# Designing a minibinder for an AcrR-family regulator

The target is an AcrR-family DNA-binding transcriptional regulator from Actinomycetes, or possibly one domain of it.

Target sequence: MSAVKSRREQYSDATRAALIDAATKRFATDGFTATGLEDIATDIQATRGAVYHHFSNKKALFEAVLHELESESTKRVEAAYTAAADPWSGAIAALDAYLDFCLDPVYSRVAWREGPIALGWASWLALEQEHAYGVIETILRALVDRGLLGPVPLATTTRVIFSVIGAAGVGLAEADAAEQPRLRAEYGEVMLRMITGLRPG

Starting binder sequence: MTADEAYQVASDSGRAAIFHLVFGLYRAARAARGEEDDDSEETKEFLAQLADILRTSDSDDEALARGLRLLREFTS

This is the structural model for those sequences.
């Protein structure tokens, strides 16, 4: 099996990546509804046909944009977890990395404000769960296995934590920019106290 | 009422974060019982009542308190 992609595959991958990058900027600036595929094509000097070659419609392109942003969120959270000196410090660092990324204007606008508009609530939530559940569950399991948390029903706890961190993401996206530093600090403190409450006796 | 319709009411009222939390916890409670169908008549009724709470409450604190009470009633 070849380890090197063909020249045609490299051009196609680059075009797809360029479309996603251009779409990300447009969705973050103009929102899903106001953004047209023709505008995105023009931004990268491509035809509408080139866009439709990669994405059947605007919603499909938005899904790809959101998947890339959530993959970046996951990468940041996992890196923060792994870089910490121990699993408890890692869980706290992971939470901080998540909340800090929620303050990124592009991520906040696209994931937490535009997502439900573009995909509908149920499809948006399923995409968010696809990216978040594994990470949350992996960290929780590591803490329980090491006696740093008491035994908890892992699946239920993961769902509850997902709901709480998602509310923070939406809440930060709804907040005025002037209030975001205060709210980020409040969410961080409340969530730390909640997780600490799950520690053994 | 569908989740999309209820979300729109929440968003228009500036309470999308409360909707995400309360409906998220409702779905978690249903999943713990093996009930993962968002299209059930119970869920449609929960969503209708939650949307009304989010639209009609005088403050975010009131909306949250009423929403959590509704959650407890439906998951008791």
């Amino acid at each position: 099996m070849s380890a090197v992609k063909s020249r045609r595959e490299q051009y196609s991958d680059a075009t797809r990546a360029a479309l996603i990058d251009a779409a990300t900027k447009r969705f973050a600036t103009d929102g899903f509804t106001a953004t047209g595929l023709e505008d995105i094509a023009t931004d990268i000097q491509a035809t509408r046909g080139a866009v439709y070659h990669h994405f059947s419609n605007k919603k499909a392109l938005f899904e790809a944009v959101l998947h890339e942003l959530e993959s970046e969120s996951t990468k940041r959270v996992e890196a923060a977890y792994t870089a910490a000196a121990d699993p408890w410090s890692g869980a706290i660092a992971a939470l901080d990395a998540y909340l800090d990324f929620c303050l990124d204007p592009v991520y906040s606008r696209v994931a937490w404000r535009e997502g439900p508009i573009a995909l509908g609530w149920a499809s948006w939530l399923a995409l968010e769960q696809e990216h978040a559940y594994g990470v949350i569950e992996t960290i929780l399991r590591a803490l329980v296995d090491r006696g740093l948390l008491g035994p908890v029903p892992l699946a239920t706890t993961t769902r509850v934590i997902f709901s709480v961190i998602g509310a923070a993401g939406v809440g930060l996206a709804e907040a005025d920019a002037a209030e975001q530093p205060r709210l980020r600090a409040e969410y961080g403190e409340v969530m730390l106290r909640m997780i600490t409450g799950l520690r053994p006796g | 009422m569908t989740a999309d319709e209820a979300y729109q009411v929440a968003s228009d009222s500036g309470r999308a974060a409360i909707f995400h939390l309360v409906f998220g916890l409702y779905r978690a409670a249903r999943a713990a019982r093996g009930e993962e169908d968002d299209d059930s008549e119970e869920t449609k009724e929960f969503l209708a009542q939650l949307a009304d709470i989010l639209r009609t409450s005088d403050s975010d604190d009131e909306a949250l308190a009423r929403g959590l009470r509704l959650l407890r009633e439906f998951t008791s």

Every structure and every verdict on binding here comes from computation, not from experiment.

## 1. Ala3Arg

With Ala3Arg, predicted affinity was lower than for the starting design. Ala3, in the binder's first helix, rested against the target's Trp121. Arginine kept that contact and reached the neighbouring Ala122, but the backbone of binder Gly24 lost its hydrogen bond to target Ser163. The long side chain found no partner for its charge and may have shifted the binder slightly.

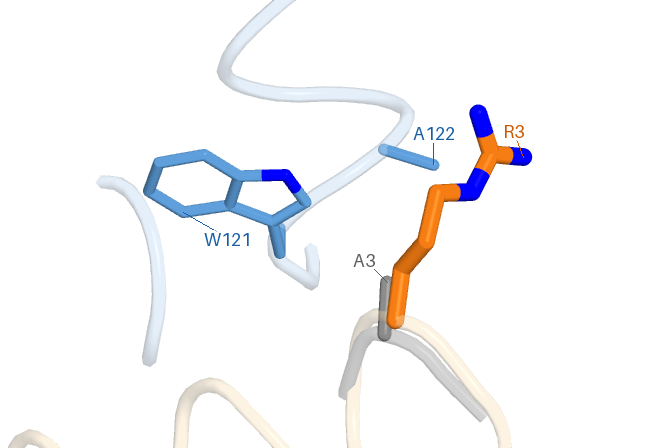
Ala3Arg beside target Trp121 and Ala122, with the old side chain in gray, the new one in orange and target residues in blue. Each close-up shows one of several predicted models, with close polar atoms joined by dashes; the text counts only contacts that most of the models share.

## 2. Arg27Leu

Arg27Leu left predicted binding about where it was. In the binder's second helix, Arg27 lay against target Leu125, whereas leucine leaned on target Trp121. Binder His20 also lost touch with target Ala167. One nonpolar contact had replaced another, suggesting that the arginine's charge mattered little. Arg27 stayed.

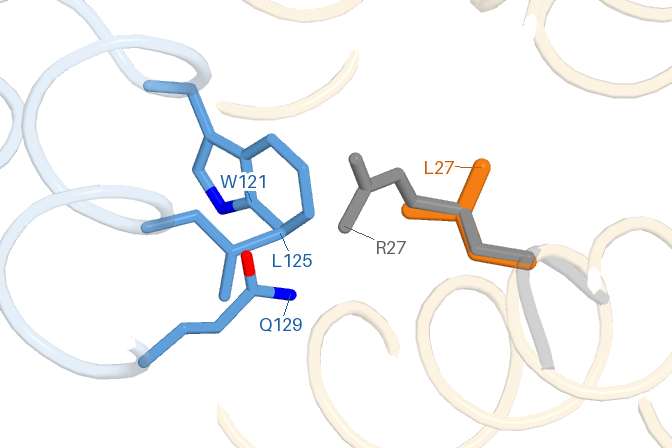
Arg27Leu, with target Trp121, Leu125 and Gln129.

## 3. Ala28Ser

The Ala28Ser variant performed much like the starting design in silico. One residue further along the second helix, alanine sat against target Arg159. Serine only grazed the target's Thr156, Arg159 and Val160, and the bond from binder Gly24 to target Ser163 disappeared. Another small residue seemed tolerable, but the hydroxyl brought no advantage, and alanine was retained.

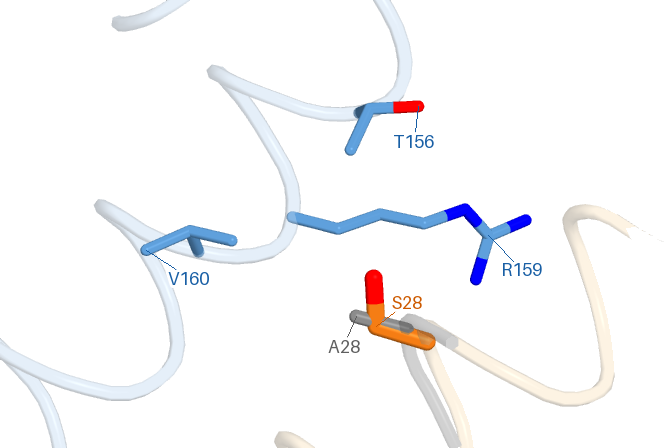
Ala28Ser near target Thr156, Arg159 and Val160.

## 4. Gly14Asn

By the model, Gly14Asn was far less likely to bind. Gly14, in the loop between the binder's first two helices, only brushed target Glu174. The variant could not be placed reliably on the target, so its contacts offered no explanation. Glycine can adopt backbone angles that strain other residues, and this turn may have needed that freedom, or simply had no room for a side chain.

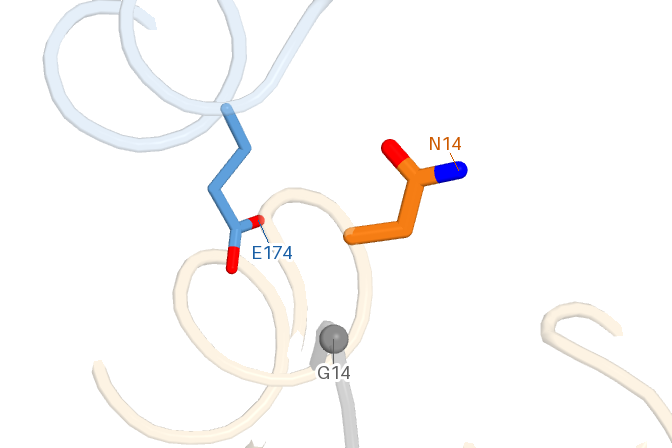
Gly14Asn near target Glu174, with the variant superimposed on the earlier design's pose.

## 5. Asp4Gln

Asp4Gln was predicted to bind better and became the best design so far. In the first helix, both side chains touched target Gly120 and hydrogen-bonded to the backbone of target Trp121, so the contacts did not account for the gain. Glutamine is longer and uncharged, and may have made the same bond with better geometry and a smaller cost for shedding water.

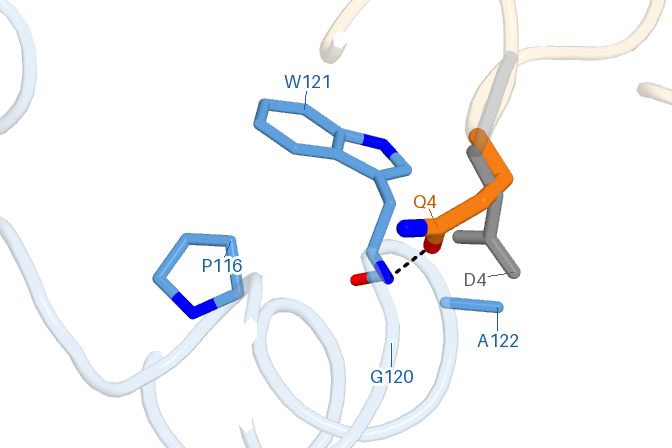
Asp4Gln, with target Pro116, Gly120, Trp121 and Ala122.

## 6. Leu25Ser

Leu25Ser badly underperformed the Gln4 design in silico. From the second helix, Leu25 made a hydrophobic contact with target Val160. Serine lost it and merely skimmed target Ser163. A short, polar side chain was probably a poor substitute for leucine in covering the valine.

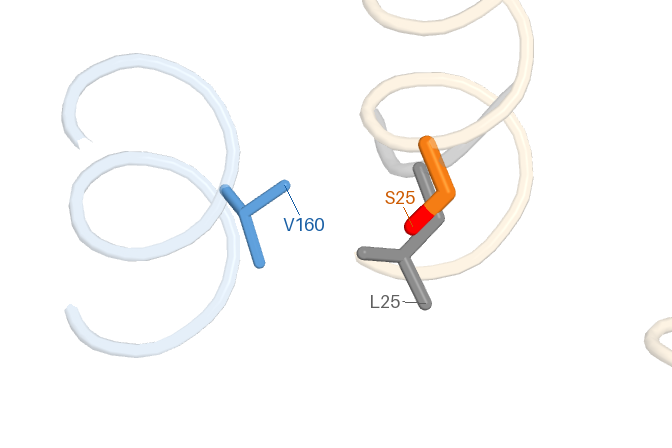
Leu25Ser opposite target Val160.

## 7. Ser11Arg

Predicted affinity rose with Ser11Arg, which joined Gln4 in the best design so far. Ser11, in the first helix, had no consistent contact with the target. Arginine was long enough to lie against target Ile117 and hydrogen-bond to the backbone of target Arg113. This brought two positive charges close together, but the new interactions apparently outweighed the repulsion.

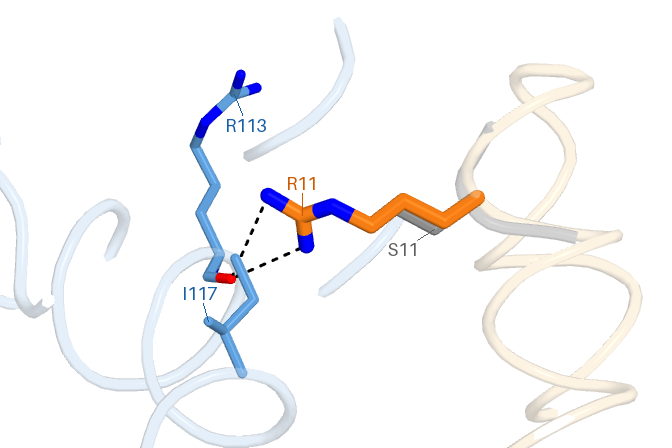
Ser11Arg, with target Arg113 and Ile117.

## 8. Leu21Glu

Leu21Glu was predicted to bind much worse than the Gln4/Arg11 design. Leu21, in the second helix, nestled against target Val164. Glutamate gave that up for glancing contacts with the target's Ser163 and Ala167, although binder His20 gained a hydrogen bond to the Ser163 backbone. The likely cost was losing a hydrophobic contact while placing an unpaired charge on a largely nonpolar surface.

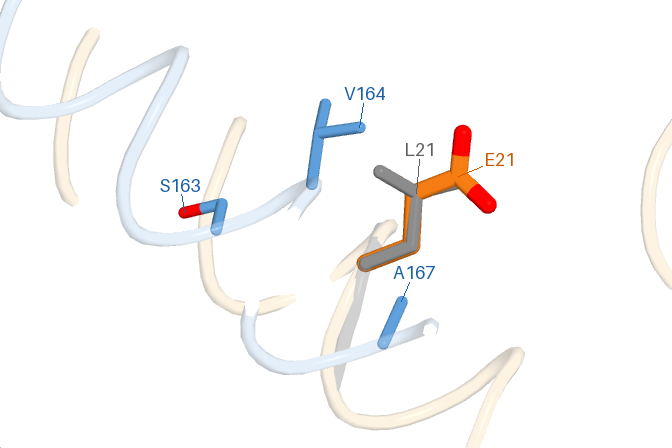
Leu21Glu facing target Ser163, Val164 and Ala167.

## 9. Arg11Trp

With Arg11Trp, predicted affinity fell sharply. Tryptophan touched the target's Arg113, Ala173 and Glu174, but lacked arginine's backbone hydrogen bond and its contact with Ile117. Elsewhere, binder Tyr7 and His20 gained bonds to the backbones of target Trp112 and Ser163, respectively, while binder Gln4 and Gly24 lost theirs to Trp121 and Ser163. Such scattered changes suggested that the rigid ring had unsettled the fit, even though it removed the like-charge pairing. Arg11 was kept.

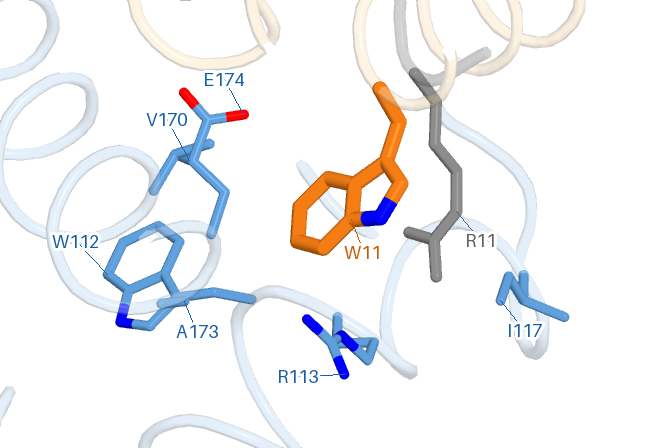
Arg11Trp among target Trp112, Arg113, Ile117, Val170, Ala173 and Glu174.

## 10. Gln4Glu

Gln4Glu made the binder much less likely to bind, according to the model. Glutamate preserved the contact with target Gly120 and the bond to the Trp121 backbone, and also pressed against that tryptophan. Further away, the backbone of binder Ala17 lost a hydrogen bond it had been making to target Glu174. Since glutamate is nearly the same shape as glutamine, its charge was the likeliest culprit, though the local contacts showed no defect.

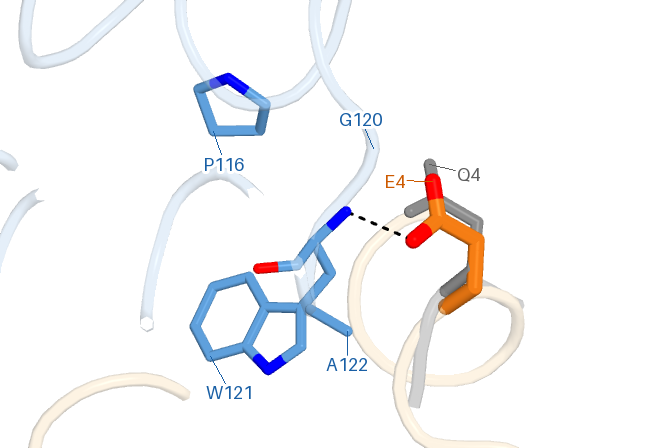
Gln4Glu, with target Pro116, Gly120, Trp121 and Ala122.

## 11. Gln4Asn

The Gln4Asn variant fell far short of the best design so far in silico. Asparagine made the same contacts with target Gly120 and the Trp121 backbone, leaving the drop unexplained. It carries glutamine's amide on a chain one carbon shorter, so being neutral was evidently not enough, and reach may have mattered too.

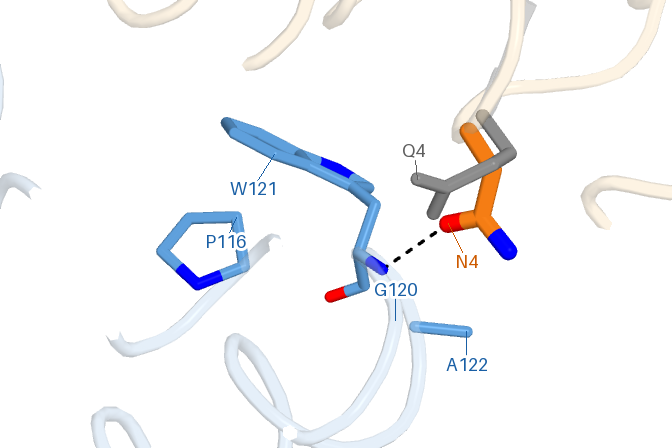
Gln4Asn beside target Pro116, Gly120, Trp121 and Ala122.

## 12. Leu25His

Predicted binding was far worse for Leu25His. Unlike serine, histidine still reached target Val160, and the backbones of binder His20 and Leu21 gained hydrogen bonds to target Ser163. However, the binder's Gly24 and Ala17 lost their bonds to the target's Ser163 and Glu174, and His20 came away from target Val170. The flat, polar ring seemed to reseat the second helix. Both replacements at this position pointed to a preference for an aliphatic side chain.

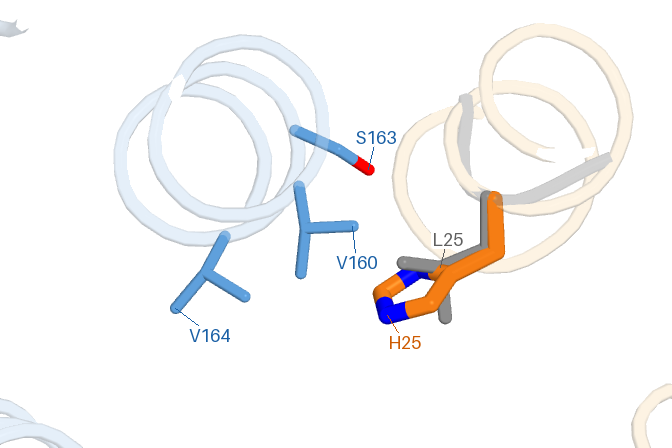
Leu25His, with target Val160, Ser163 and Val164.

## 13. Tyr7Ile

Tyr7Ile lowered predicted affinity. Tyr7, in the first helix, spanned the target's Pro116 and Trp121, while isoleucine reached only the tryptophan. Binder Arg11 was also no longer close to the charge of target Arg113, but any relief did not make up the loss. Aromatic rings stack well against proline, which probably made tyrosine the better fit.

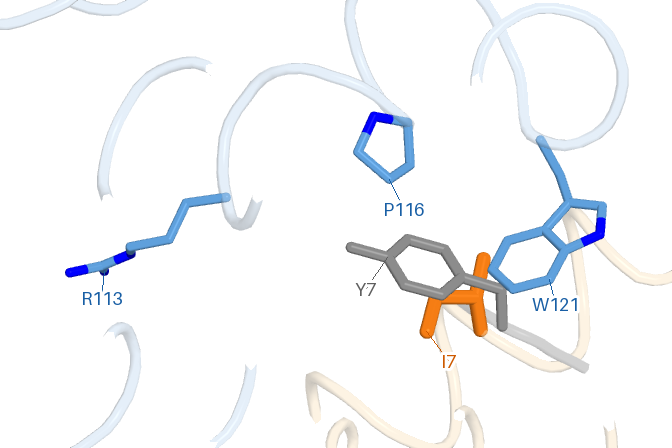
Tyr7Ile near target Arg113, Pro116 and Trp121.

## 14. Gln4Asp

Gln4Asp, which restored the original residue with Arg11 now present, was predicted to bind worse. The contacts with target Gly120 and Trp121 survived, but binder Arg11 lost its bond to the backbone of target Arg113. Glutamine had thus beaten aspartate in two backgrounds. Charge and length did not explain the whole series, however, since aspartate differed in both yet cost less than glutamate or asparagine.

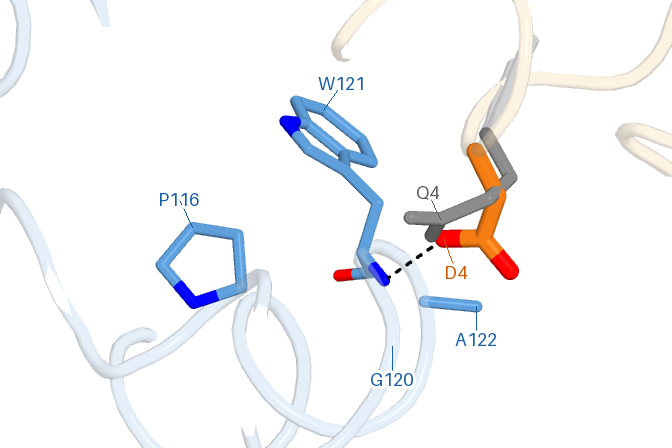
Gln4Asp, with target Pro116, Gly120, Trp121 and Ala122.

## 15. Ala31Thr

Ala31Thr underperformed in silico. Late in the second helix, both alanine and threonine touched target Arg159. With threonine, though, the salt bridge from binder Glu36 to that arginine broke, and the positive charge of binder Arg27 ended up near it. The branched side chain may have nudged Arg159 from a favorable electrostatic setting into an unfavorable one.

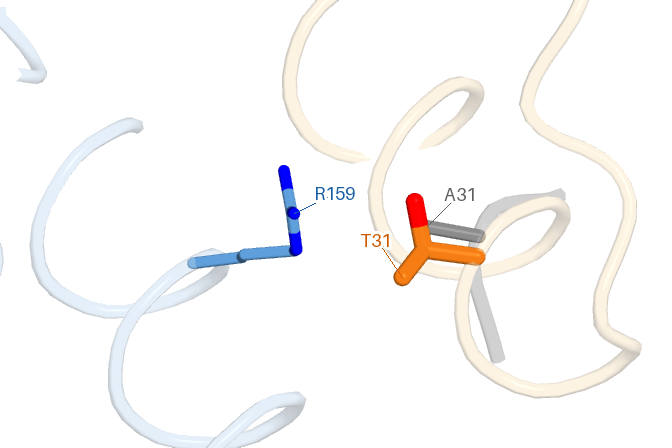
Ala31Thr against target Arg159.

## 16. Arg27Pro

The model rated Arg27Pro far less likely to bind. Proline lost arginine's contact with target Leu125 and hardly reached target Arg159, which was no longer held by binder Ala31 or Glu36. Because leucine had been tolerated here, the missing charge was an unlikely cause. Proline cannot donate a backbone hydrogen bond, and it probably distorted the second helix and displaced the residues beyond it.

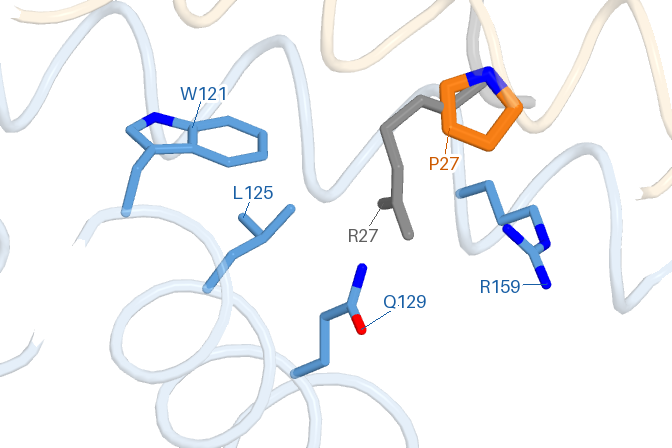
Arg27Pro, with target Trp121, Leu125, Gln129 and Arg159.

## 17. His20Phe

His20Phe outperformed the Gln4/Arg11 design in silico and was carried forward. In that design, His20 of the second helix touched the target's Trp124, Ser163, Gly166 and Val170. Phenylalanine kept all of these and added Trp112, Trp121, Leu125, Phe162 and Ala167. Binder Gln4 also settled against target Trp121, and binder Leu21 against target Ser163. The pocket is lined mostly with aromatic and aliphatic groups, so a nonpolar ring plausibly filled it better than a polar imidazole.

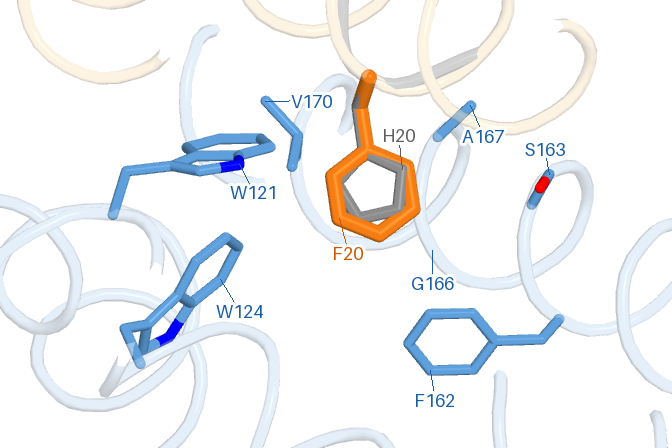
His20Phe among target Trp121, Trp124, Phe162, Ser163, Gly166, Ala167 and Val170.

## The best design and what this target wants

The best design overall was Asp4Gln/Ser11Arg/His20Phe. It was predicted to bind far better than the starting design, with a confidently modelled interface.

Final binder sequence: MTAQEAYQVARDSGRAAIFFLVFGLYRAARAARGEEDDDSEETKEFLAQLADILRTSDSDDEALARGLRLLREFTS

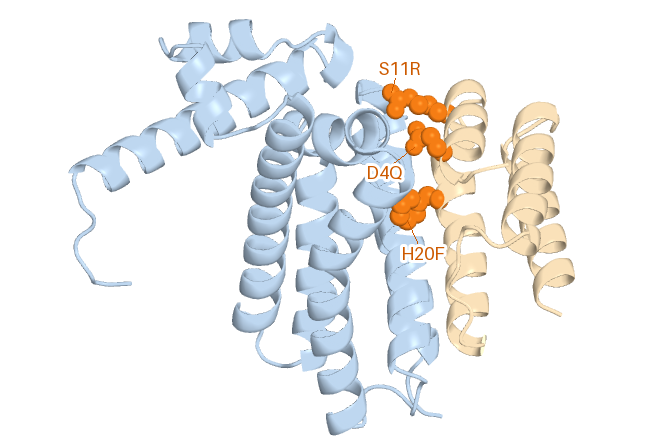
The final complex, with the target in pale blue, the binder in pale orange and the side chains that differ from the start as orange spheres.

The predictions favored a hydrophobic core on the binder's second helix, with phenylalanine at position 20 in the pocket around target Trp124 and Phe162, and leucines at 21 and 25 covering target Val164 and Val160. Binder Phe19 and Phe23 flanked target Trp121, although neither was varied.

On the first helix, the model preferred glutamine at position 4 for bonding to the target's Trp121 backbone, tyrosine at 7 across Pro116 and Trp121, and arginine at 11 reaching Ile117 and the Arg113 backbone. Small residues suited the margins: alanine at 3, glycine at 14, alanine or serine at 28, and alanine at 31, where it left the salt bridge from binder Glu36 to target Arg159 intact. Position 27 accepted arginine or leucine.

The predictions argued against polar or charged replacements for the two leucines, proline within the second helix, tryptophan at 11, added bulk at 3, 14 or 31, and even glutamine's closest relatives at 4.